The target is a DUF1259 domain-containing protein from Bacilli.

Target sequence: MQDISALCQQFAHILGGEQKVEHGVCMVNRDRSHIKVSILGRPSHSGLALHSMWSFESMDSQGRTLNLGETALLQDEVYPFNWHLQKNGIILSALHNHWLMDNPHLIYAHYASVEEPLSFARKVAEAYRVLK

Starting minibinder: GIEDVMQKLFKILNKQFVKLGFDGNQFFFNFLIVQQYPTKARRDAFRSSLKALDKMVKKVSDSILSKSEKKFVKKAIKAGDKFLDDLDDADDN

Predicted complex (target, then binder):
Amino acid sequence: MQDISALCQQFAHILGGEQKVEHGVCMVNRDRSHIKVSILGRPSHSGLALHSMWSFESMDSQGRTLNLGETALLQDEVYPFNWHLQKNGIILSALHNHWLMDNPHLIYAHYASVEEPLSFARKVAEAYRVLK
Amino acid sequence: GIEDVMQKLFKILNKQFVKLGFDGNQFFFNFLIVQQYPTKARRDAFRSSLKALDKMVKKVSDSILSKSEKKFVKKAIKAGDKFLDDLDDADDN
Repeated sequence: MQDISALCQQFAHILGGEQKVEHGVCMVNRDRSHIKVSILGRPSHSGLALHSMWSFESMDSQGRTLNLGETALLQDEVYPFNWHLQKNGIILSALHNHWLMDNPHLIYAHYASVEEPLSFARKVAEAYRVLK
Repeated sequence: GIEDVMQKLFKILNKQFVKLGFDGNQFFFNFLIVQQYPTKARRDAFRSSLKALDKMVKKVSDSILSKSEKKFVKKAIKAGDKFLDDLDDADDN
């Protein structure tokens, strides 16, 4: 029997982000605030612009959870990041932009798995090393 | 193999994505997802991406992609088409 709060702390530690547990869901946020971004010609420091968000929930009897991820990427990071995720068996879900007139251009990858949450976290952390 | 071809293709195109007028990020993402789980919809999407790449390479200036780079892009398109043909055959069997 695993305590979600303690497991979420480990999940966040591996991902390098800040945790929040609500309604049986572990959420982790990590910003890429070192990258200067403008949207609609205005500088942005918003977590909505350059973020990663991860969650796990719905643990089964074998310790597997539904794991979800979203990562803001620069144009030259899209292929190598998603390639590393796919190589480790994480399911790629979607790729799209969010903002008009963004500089640099921001592209958001969505991905998921059903596996032990720390296994997902380690795979994402490995892929994250290709990012600036 | 197809992964090696696609990695070399990425290195060639990544330097010039903006100047190519080609959605390279969507192209490579379509490759990754069809490789991972080759539904008919994903096969169709990657096939359309290969057609778009073929159209681009036929129009792009030699100052943006050299003749040798264009030759490799055409080789990569053929490899992508064969990869899709093999997936279609596996689905039929």

Every structure and binding outcome here comes from computer prediction rather than measurement.

## Design 1: Gln26Met/Gln36Arg

The binder's Gln26 only grazes target Leu95, while its Gln36 rests against target Gln86 and Ile91 and hydrogen-bonds to the backbone of Ile90 and Leu92. Swapping both leaves the score about level, so the start remains the working design. Met26 stays peripheral, and Arg36 keeps only the Gln86 contact. Gains elsewhere, including a hydrogen bond from binder Asn14 to target Gln75, may offset the loss.

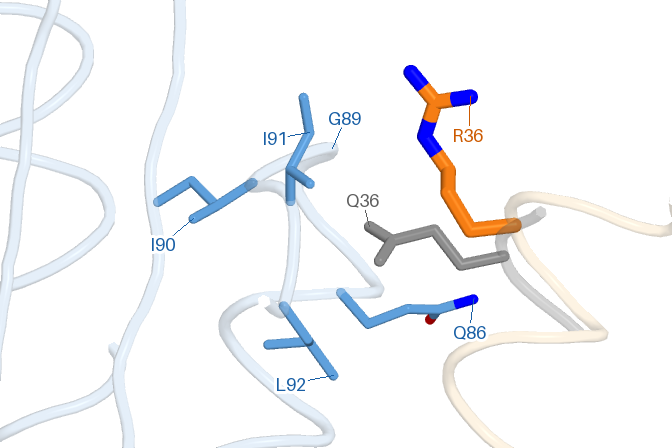
Gln36Arg near target Gln86, Ile90 and Leu92, with the old side chain gray, the new one orange and target residues blue. Each close-up shows one of several predicted models, with close polar atoms joined by dashes; the text goes by what most predictions agree on, which may be fewer bonds.

## Design 2: Phe29Ala/Ser49Glu

Phe29, on the binder's second helix, sits against target Asn82, Leu92, Ala94 and Leu95. Ser49, on its third, makes no lasting contact. The predicted effect is strongly negative, and no reliable binding pose emerges. Removing a large ring from a mostly hydrophobic patch is the likely cause, though the swaps are not tested separately.

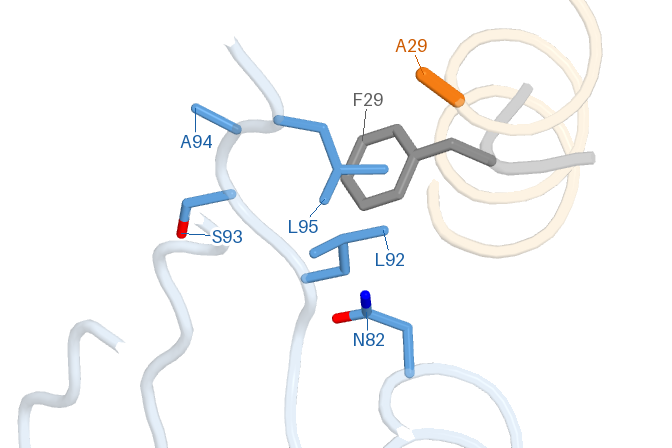
Phe29Ala beside target Asn82, Leu92, Ala94 and Leu95.

## Design 3: Asn25Trp/Gln36Met

Binder Asn25 touches target Val78 and Ile107, and binder Gln36 bonds to the target's backbone. This pair scores far below the working design. The binder cannot be placed with confidence, leaving no contacts to interpret. Tryptophan may be too bulky here, and methionine lacks the amide that made those hydrogen bonds.

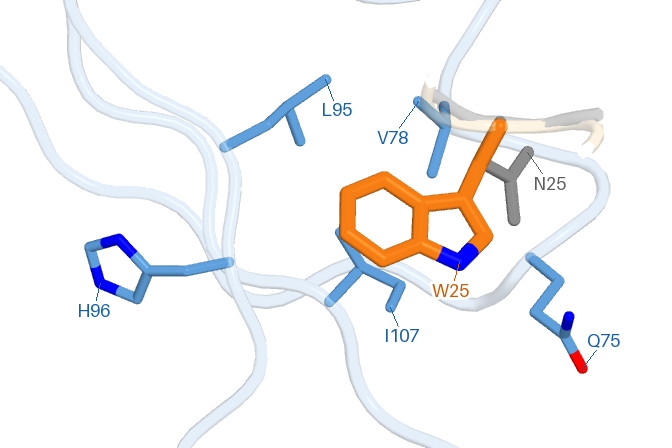
Asn25Trp among target Gln75, Val78, Leu95 and Ile107.

## Design 4: Asn25Met/Phe29Tyr

These swaps change the binder's contacts with target Val78 and Ile107 and with the patch around Leu92. The score falls steeply, and the pose is uncertain. A longer side chain at 25 or an added hydroxyl at 29 could disturb the fit, but their effects cannot be separated.

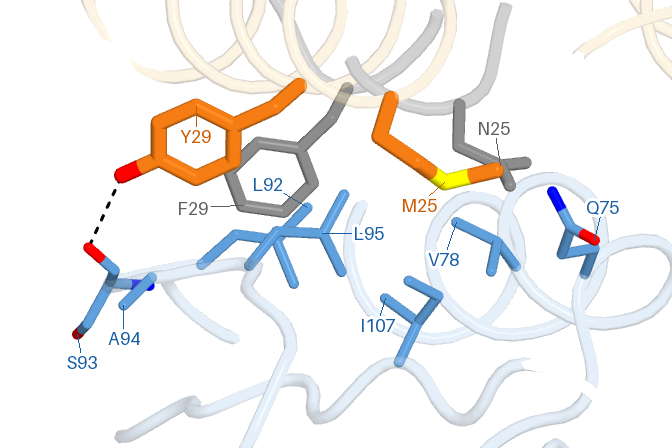
Phe29Tyr and Asn25Met near target Val78, Leu92, Leu95 and Ile107.

## Design 5: Gln7Ala/Leu32Lys

Gln7, on the binder's first helix, leans on target Tyr79. Leu32, on its second, nestles among target Tyr79, Asn82, Trp83 and Leu92, and its backbone hydrogen-bonds to Gln86. The predicted effect is negative, with no dependable pose. Burying a charged lysine in these largely nonpolar surroundings is probably costly, and trimming Gln7 may contribute.

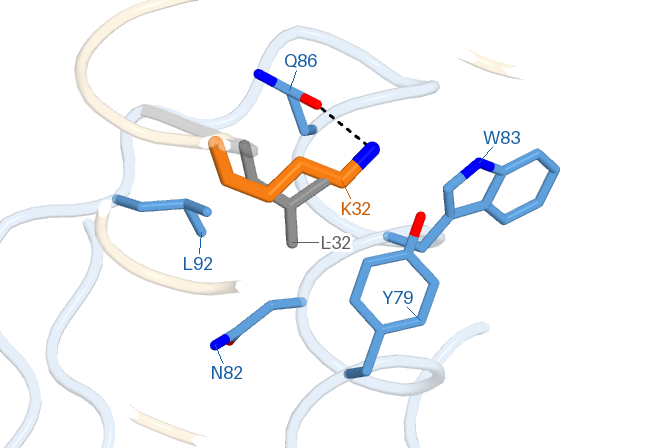
Leu32Lys among target Tyr79, Asn82, Trp83 and Leu92.

## Design 6: Leu32His/Ile33Lys

The binder's Leu32 and Ile33 both lie against target Leu92. Replacing them puts the design far below the working one and leaves its placement unresolved. The likely problem is that polar side chains must give up water to cover a hydrophobic surface, with little in return.

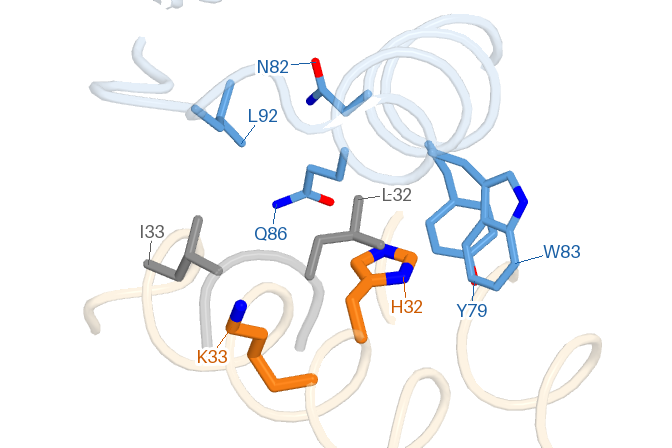
Leu32His and Ile33Lys near target Tyr79, Trp83 and Leu92.

## Design 7: Glu3Asp/Gln7Phe

On the binder's first helix, Glu3 just brushes target Trp83, and Gln7 touches Tyr79. The predicted effect is strongly positive, and this becomes the working design. Phe7 spans target Tyr79, Pro80 and Trp83, while Asp3 both contacts and hydrogen-bonds to Trp83. Binder Met6 also settles against Tyr79. A phenyl ring plausibly suits this ring-rich surface better than an amide, although both swaps may contribute.

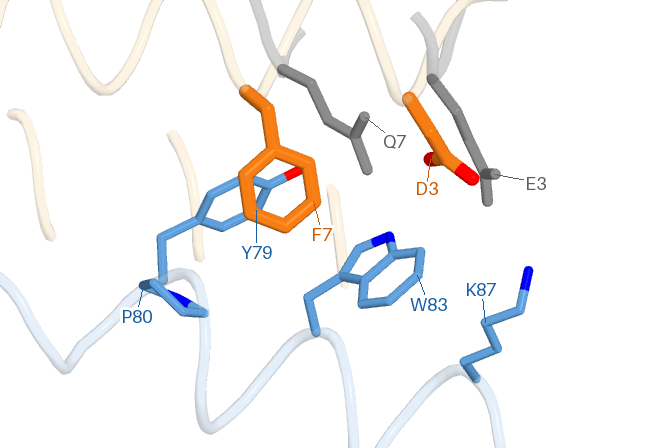
Gln7Phe and Glu3Asp with target Tyr79, Pro80, Trp83 and Lys87.

## Design 8: Phe17Trp/Val57Ala

Binder Phe17 rests on target Gln75, while Val57, on the third helix, has no consistent target partner. The predicted effect is roughly neutral, and neither swap is kept. Trp17 still meets only Gln75 and Ala57 stays off the interface, so the larger ring seems to add little here.

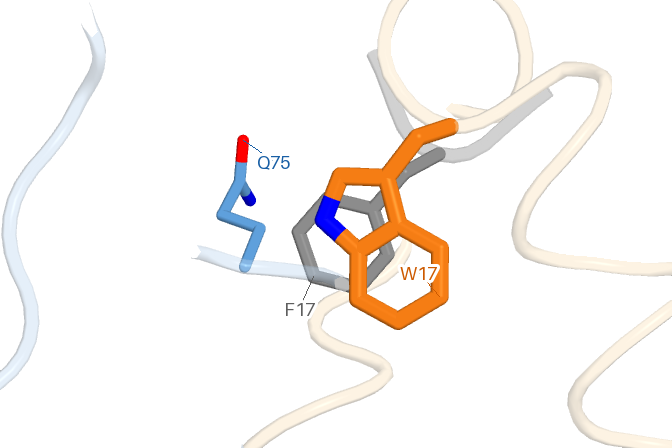
Phe17Trp beside target Gln75.

## Design 9: Phe10Ser/Phe17Tyr

Binder Phe10 covers target Asp76, Tyr79 and Pro80, and Phe17 meets Gln75 two turns along. The variant scores far below the working design, without a trustworthy pose. Serine may be too short to maintain the Tyr79 contact, but the tyrosine could also be responsible.

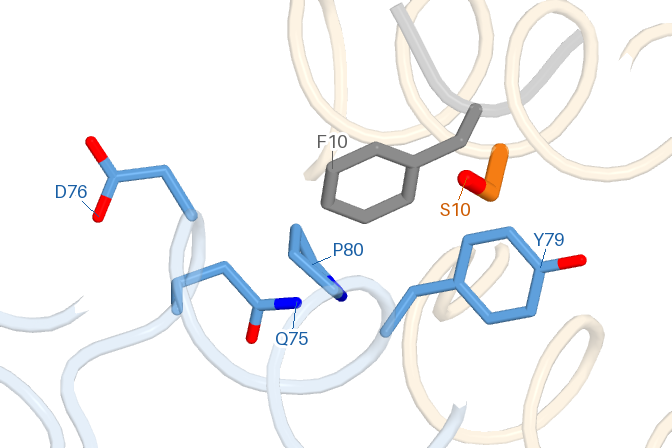
Phe10Ser, laid onto the earlier design's pose, near target Asp76, Tyr79 and Pro80.

## Design 10: Asp3Leu/Gln35His

Binder Asp3 hydrogen-bonds to target Trp83, whereas binder Gln35 hardly reaches Gln86. Together the swaps have a large negative predicted effect. Both new residues make only glancing contact, and binder Phe7 loses target Pro80 and Trp83. Leucine's side chain cannot accept a hydrogen bond, which suggests that Asp3 helps hold this end of the helix in place.

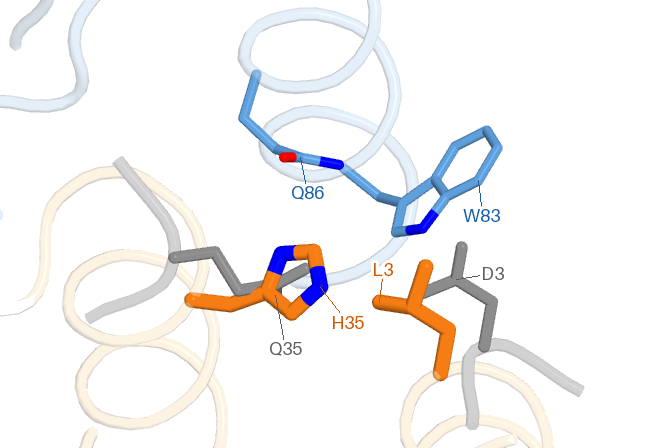
Asp3Leu and Gln35His with target Trp83 and Gln86.

## Design 11: Phe29Ala/Leu32Val

Binder Phe29 covers the target strand carrying Leu92, Ala94 and Leu95, and Leu32 bridges that strand and the neighboring target helix. Shrinking both drops the score sharply. Ala29 reaches only Leu95, and Val32 loses Tyr79, Asn82 and Trp83. Binder Ile33 also leaves Leu92. The smaller side chains probably leave the interface core underfilled.

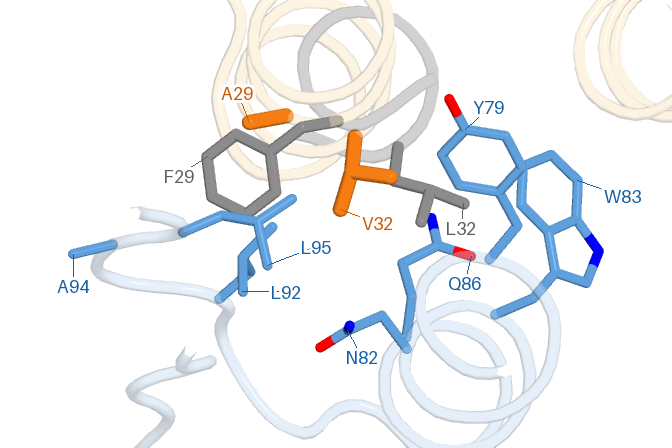
Leu32Val and Phe29Ala near target Tyr79, Trp83, Leu92 and Leu95.

## Design 12: Met6Ile/Phe10Ile

The binder's Met6 and Phe10 share target Tyr79, with Phe10 also touching Asp76 and Pro80. The result scores far below the working design. Ile6 makes no stable contact, Ile10 keeps only Tyr79, and binder Asp3 loses its hydrogen bond to Trp83. Isoleucine branches close to the backbone, which may seat this helix less well at either position.

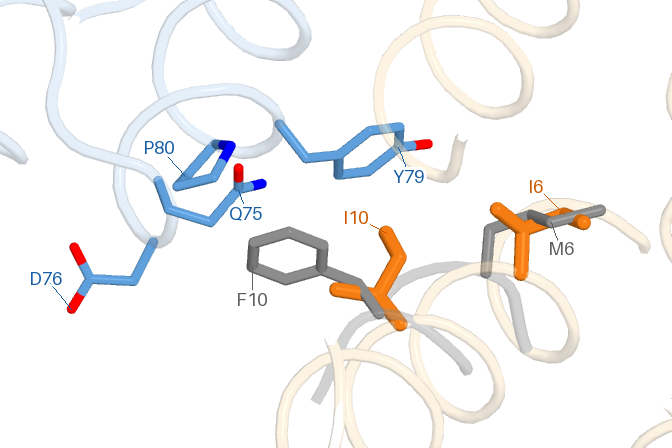
Phe10Ile and Met6Ile near target Asp76, Tyr79 and Pro80.

## Design 13: Phe7Pro/Phe29Tyr

Binder Phe7 lies across target Tyr79, Pro80 and Trp83, while Phe29 covers the target's Leu92 patch. The predicted effect is heavily negative. Pro7 makes no lasting contact, and binder Asp3 and Met6 lose their partners. Tyr29 keeps the patch and adds hydrogen bonds to the backbone of target Ser93 and Ala94. Suspicion therefore falls on proline, which removes the aromatic ring and tends to distort helices.

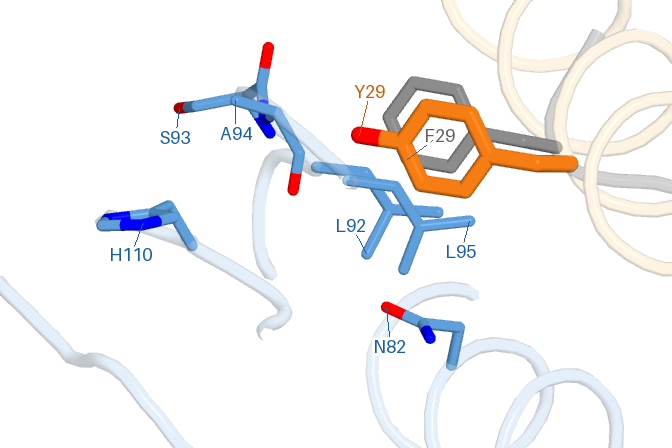
Phe29Tyr beside target Asn82, Leu92, Ser93, Ala94 and Leu95.

## Design 14: Phe10Asn/Phe17Trp

Binder Phe10 contacts target Asp76, Tyr79 and Pro80, and Phe17 contacts Gln75. This combination scores above the working design and replaces it. Asn10 retains only Tyr79, while Trp17 now reaches target His105 as well as Gln75. Since Phe17Trp brings no clear gain in design 8, the smaller residue at 10 may let the tryptophan settle differently.

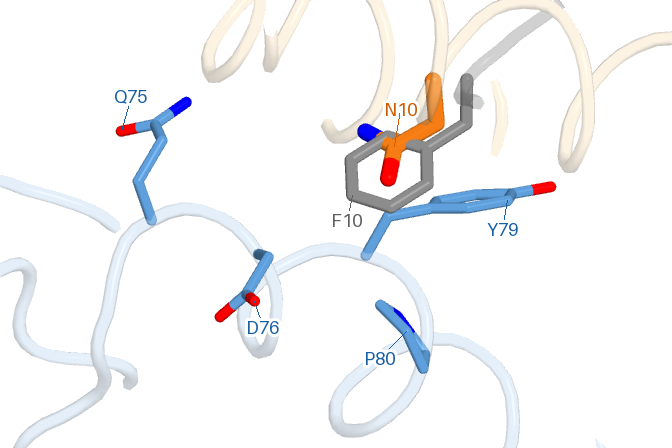
Phe10Asn near target Gln75, Asp76, Tyr79 and Pro80.

## Design 15: Asp3His/Asn25Ser

Binder Asp3 now forms a salt bridge with target Lys87 alongside its Trp83 contacts, and binder Asn25 hydrogen-bonds to Gln75. The predicted effect is negative. His3 hydrogen-bonds to target Tyr79 and Trp83 but lacks the salt bridge, while Ser25 trades the Gln75 bond for contact with Val78. The new interactions apparently do not repay those lost.

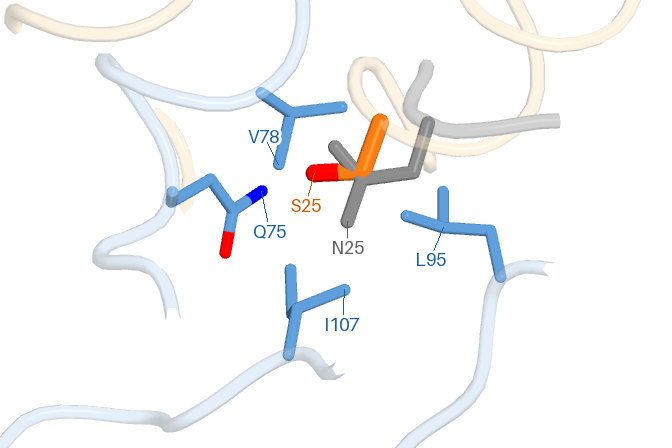
Asn25Ser near target Gln75, Val78, Leu95 and Ile107.

## Design 16: Phe7Gln/Asn10Tyr

Binder Phe7 touches target Tyr79, Pro80 and Trp83, and Asn10 touches just Tyr79. Moving the aromatic ring one turn along scores far below the working design. Tyr10 meets Tyr79 and Pro80 and bonds to the backbone of target Asp76, but Gln7 only skims the surface, and binder Asp3 loses Trp83 and Lys87. A ring at 10 seems unable to substitute for one at 7.

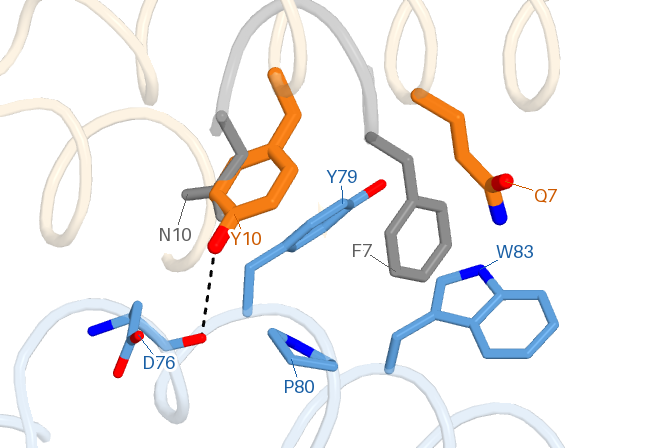
Asn10Tyr and Phe7Gln with target Asp76, Tyr79, Pro80 and Trp83.

## Design 17: Val18Lys/Tyr37Arg

Neither Val18, on the binder's first helix, nor Tyr37, in a binder loop, contacts the target consistently. The predicted effect is positive, and both swaps join the working design. The new residues also stay off the interface, though binder Leu32 regains contact with target Gln86. The contacts do not really explain the gain.

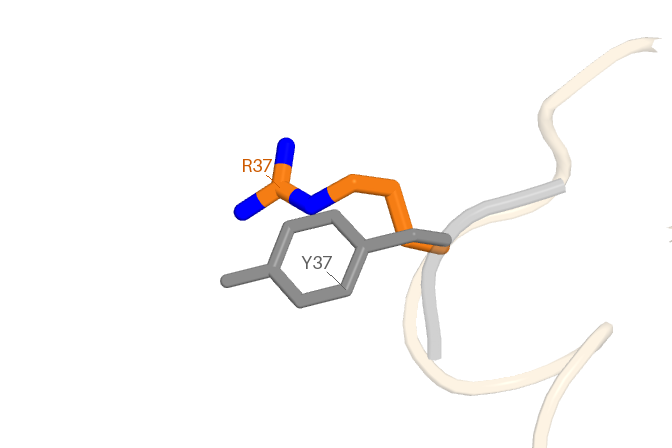
Tyr37Arg, with no target residue close enough to draw.

## Design 18: Asn14Arg/Gln36Arg

Binder Asn14 hydrogen-bonds to target Gln75, and Gln36 to the backbone of target Ile90 and Leu92. With both replaced, the score lands far below the working design. Those bonds disappear, leaving Arg14 against target Asp76 and Arg36 against Gln86. Gln36Arg is tolerated in design 1, where Asn14 gains its Gln75 bond, so the damage may come from Asn14Arg or from losing both polar anchors together.

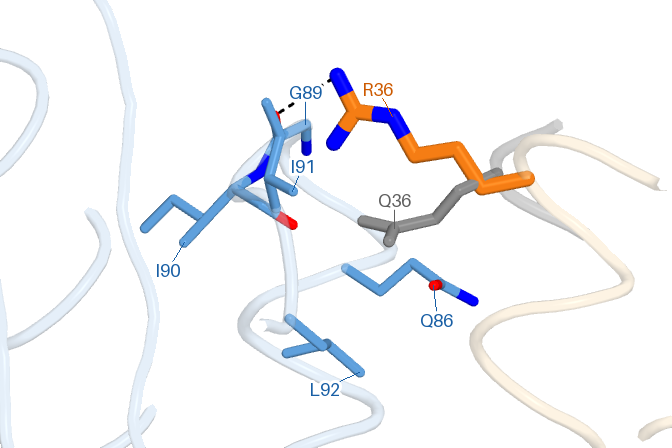
Gln36Arg beside target Gln86, Ile90, Ile91 and Leu92.

## Design 19: Phe7Leu/Phe28Tyr

The binder's Phe7 and Phe28 both press on target Tyr79, with Phe7 extending to Pro80 and Trp83. The predicted effect is strongly negative. Tyr28 preserves its contact, but Leu7 reaches only Tyr79. This suggests that position 7 needs breadth as well as hydrophobicity, although a cost from the hydroxyl at 28 cannot be excluded.

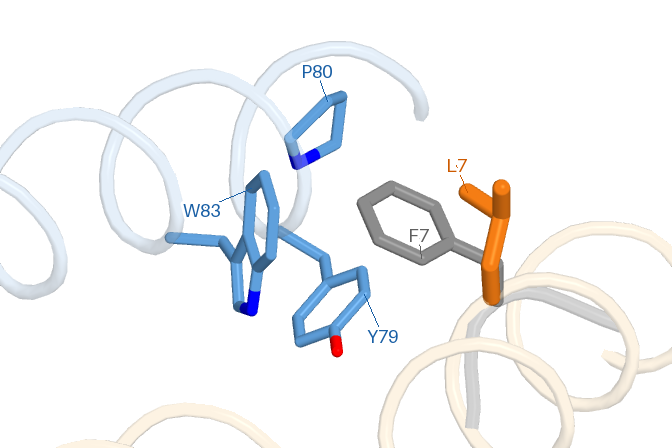
Phe7Leu beside target Tyr79, Pro80 and Trp83.

## What the predictions favor

The best overall is design 17, which carries Glu3Asp/Gln7Phe/Phe10Asn/Phe17Trp/Val18Lys/Tyr37Arg. It scores far above the start and has a confidently predicted interface.

Final sequence: GIDDVMFKLNKILNKQWKKLGFDGNQFFFNFLIVQQRPTKARRDAFRSSLKALDKMVKKVSDSILSKSEKKFVKKAIKAGDKFLDDLDDADDN

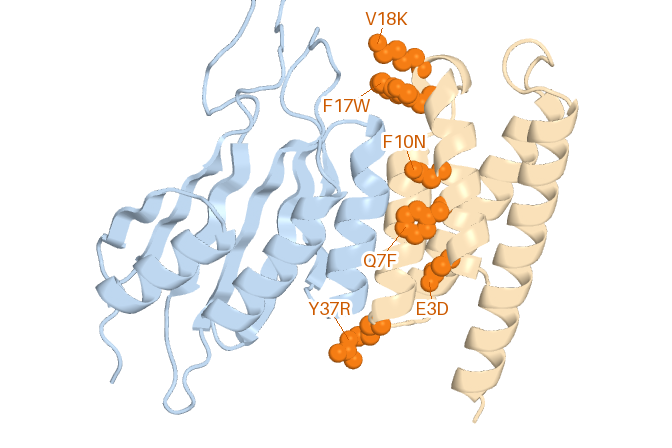
The final complex, with the target pale blue, the binder pale orange and side chains that differ from the start as orange spheres.

Because the swaps come in pairs, preferences at single positions remain inferences. The predictions favor a hydrophobic core built from two binder helices. On the first, a broad aromatic ring at 7 covers target Tyr79, Pro80 and Trp83, supported by Met6. On the second, Phe28 and Phe31 meet target Tyr79, a large ring at 29 covers the strand around Leu92, and the nonpolar Leu32 and Ile33 fill in beside it.

Around this core, the models favor specific polar partners: aspartate at binder position 3 for target Trp83 and Lys87, asparagines at 14 and 25 for target Gln75, and glutamine at 36 for the target's backbone, though that last contact can be spared in one setting. Asparagine at 10 with tryptophan at 17 is favored as a pair, as are Lys18 and Arg37 outside the contact surface.

For predicted binding, the changes to avoid are shrinking binder positions 29 and 32, putting polar or charged residues at 32 and 33, replacing the ring at 7, and giving up the acidic side chain at 3.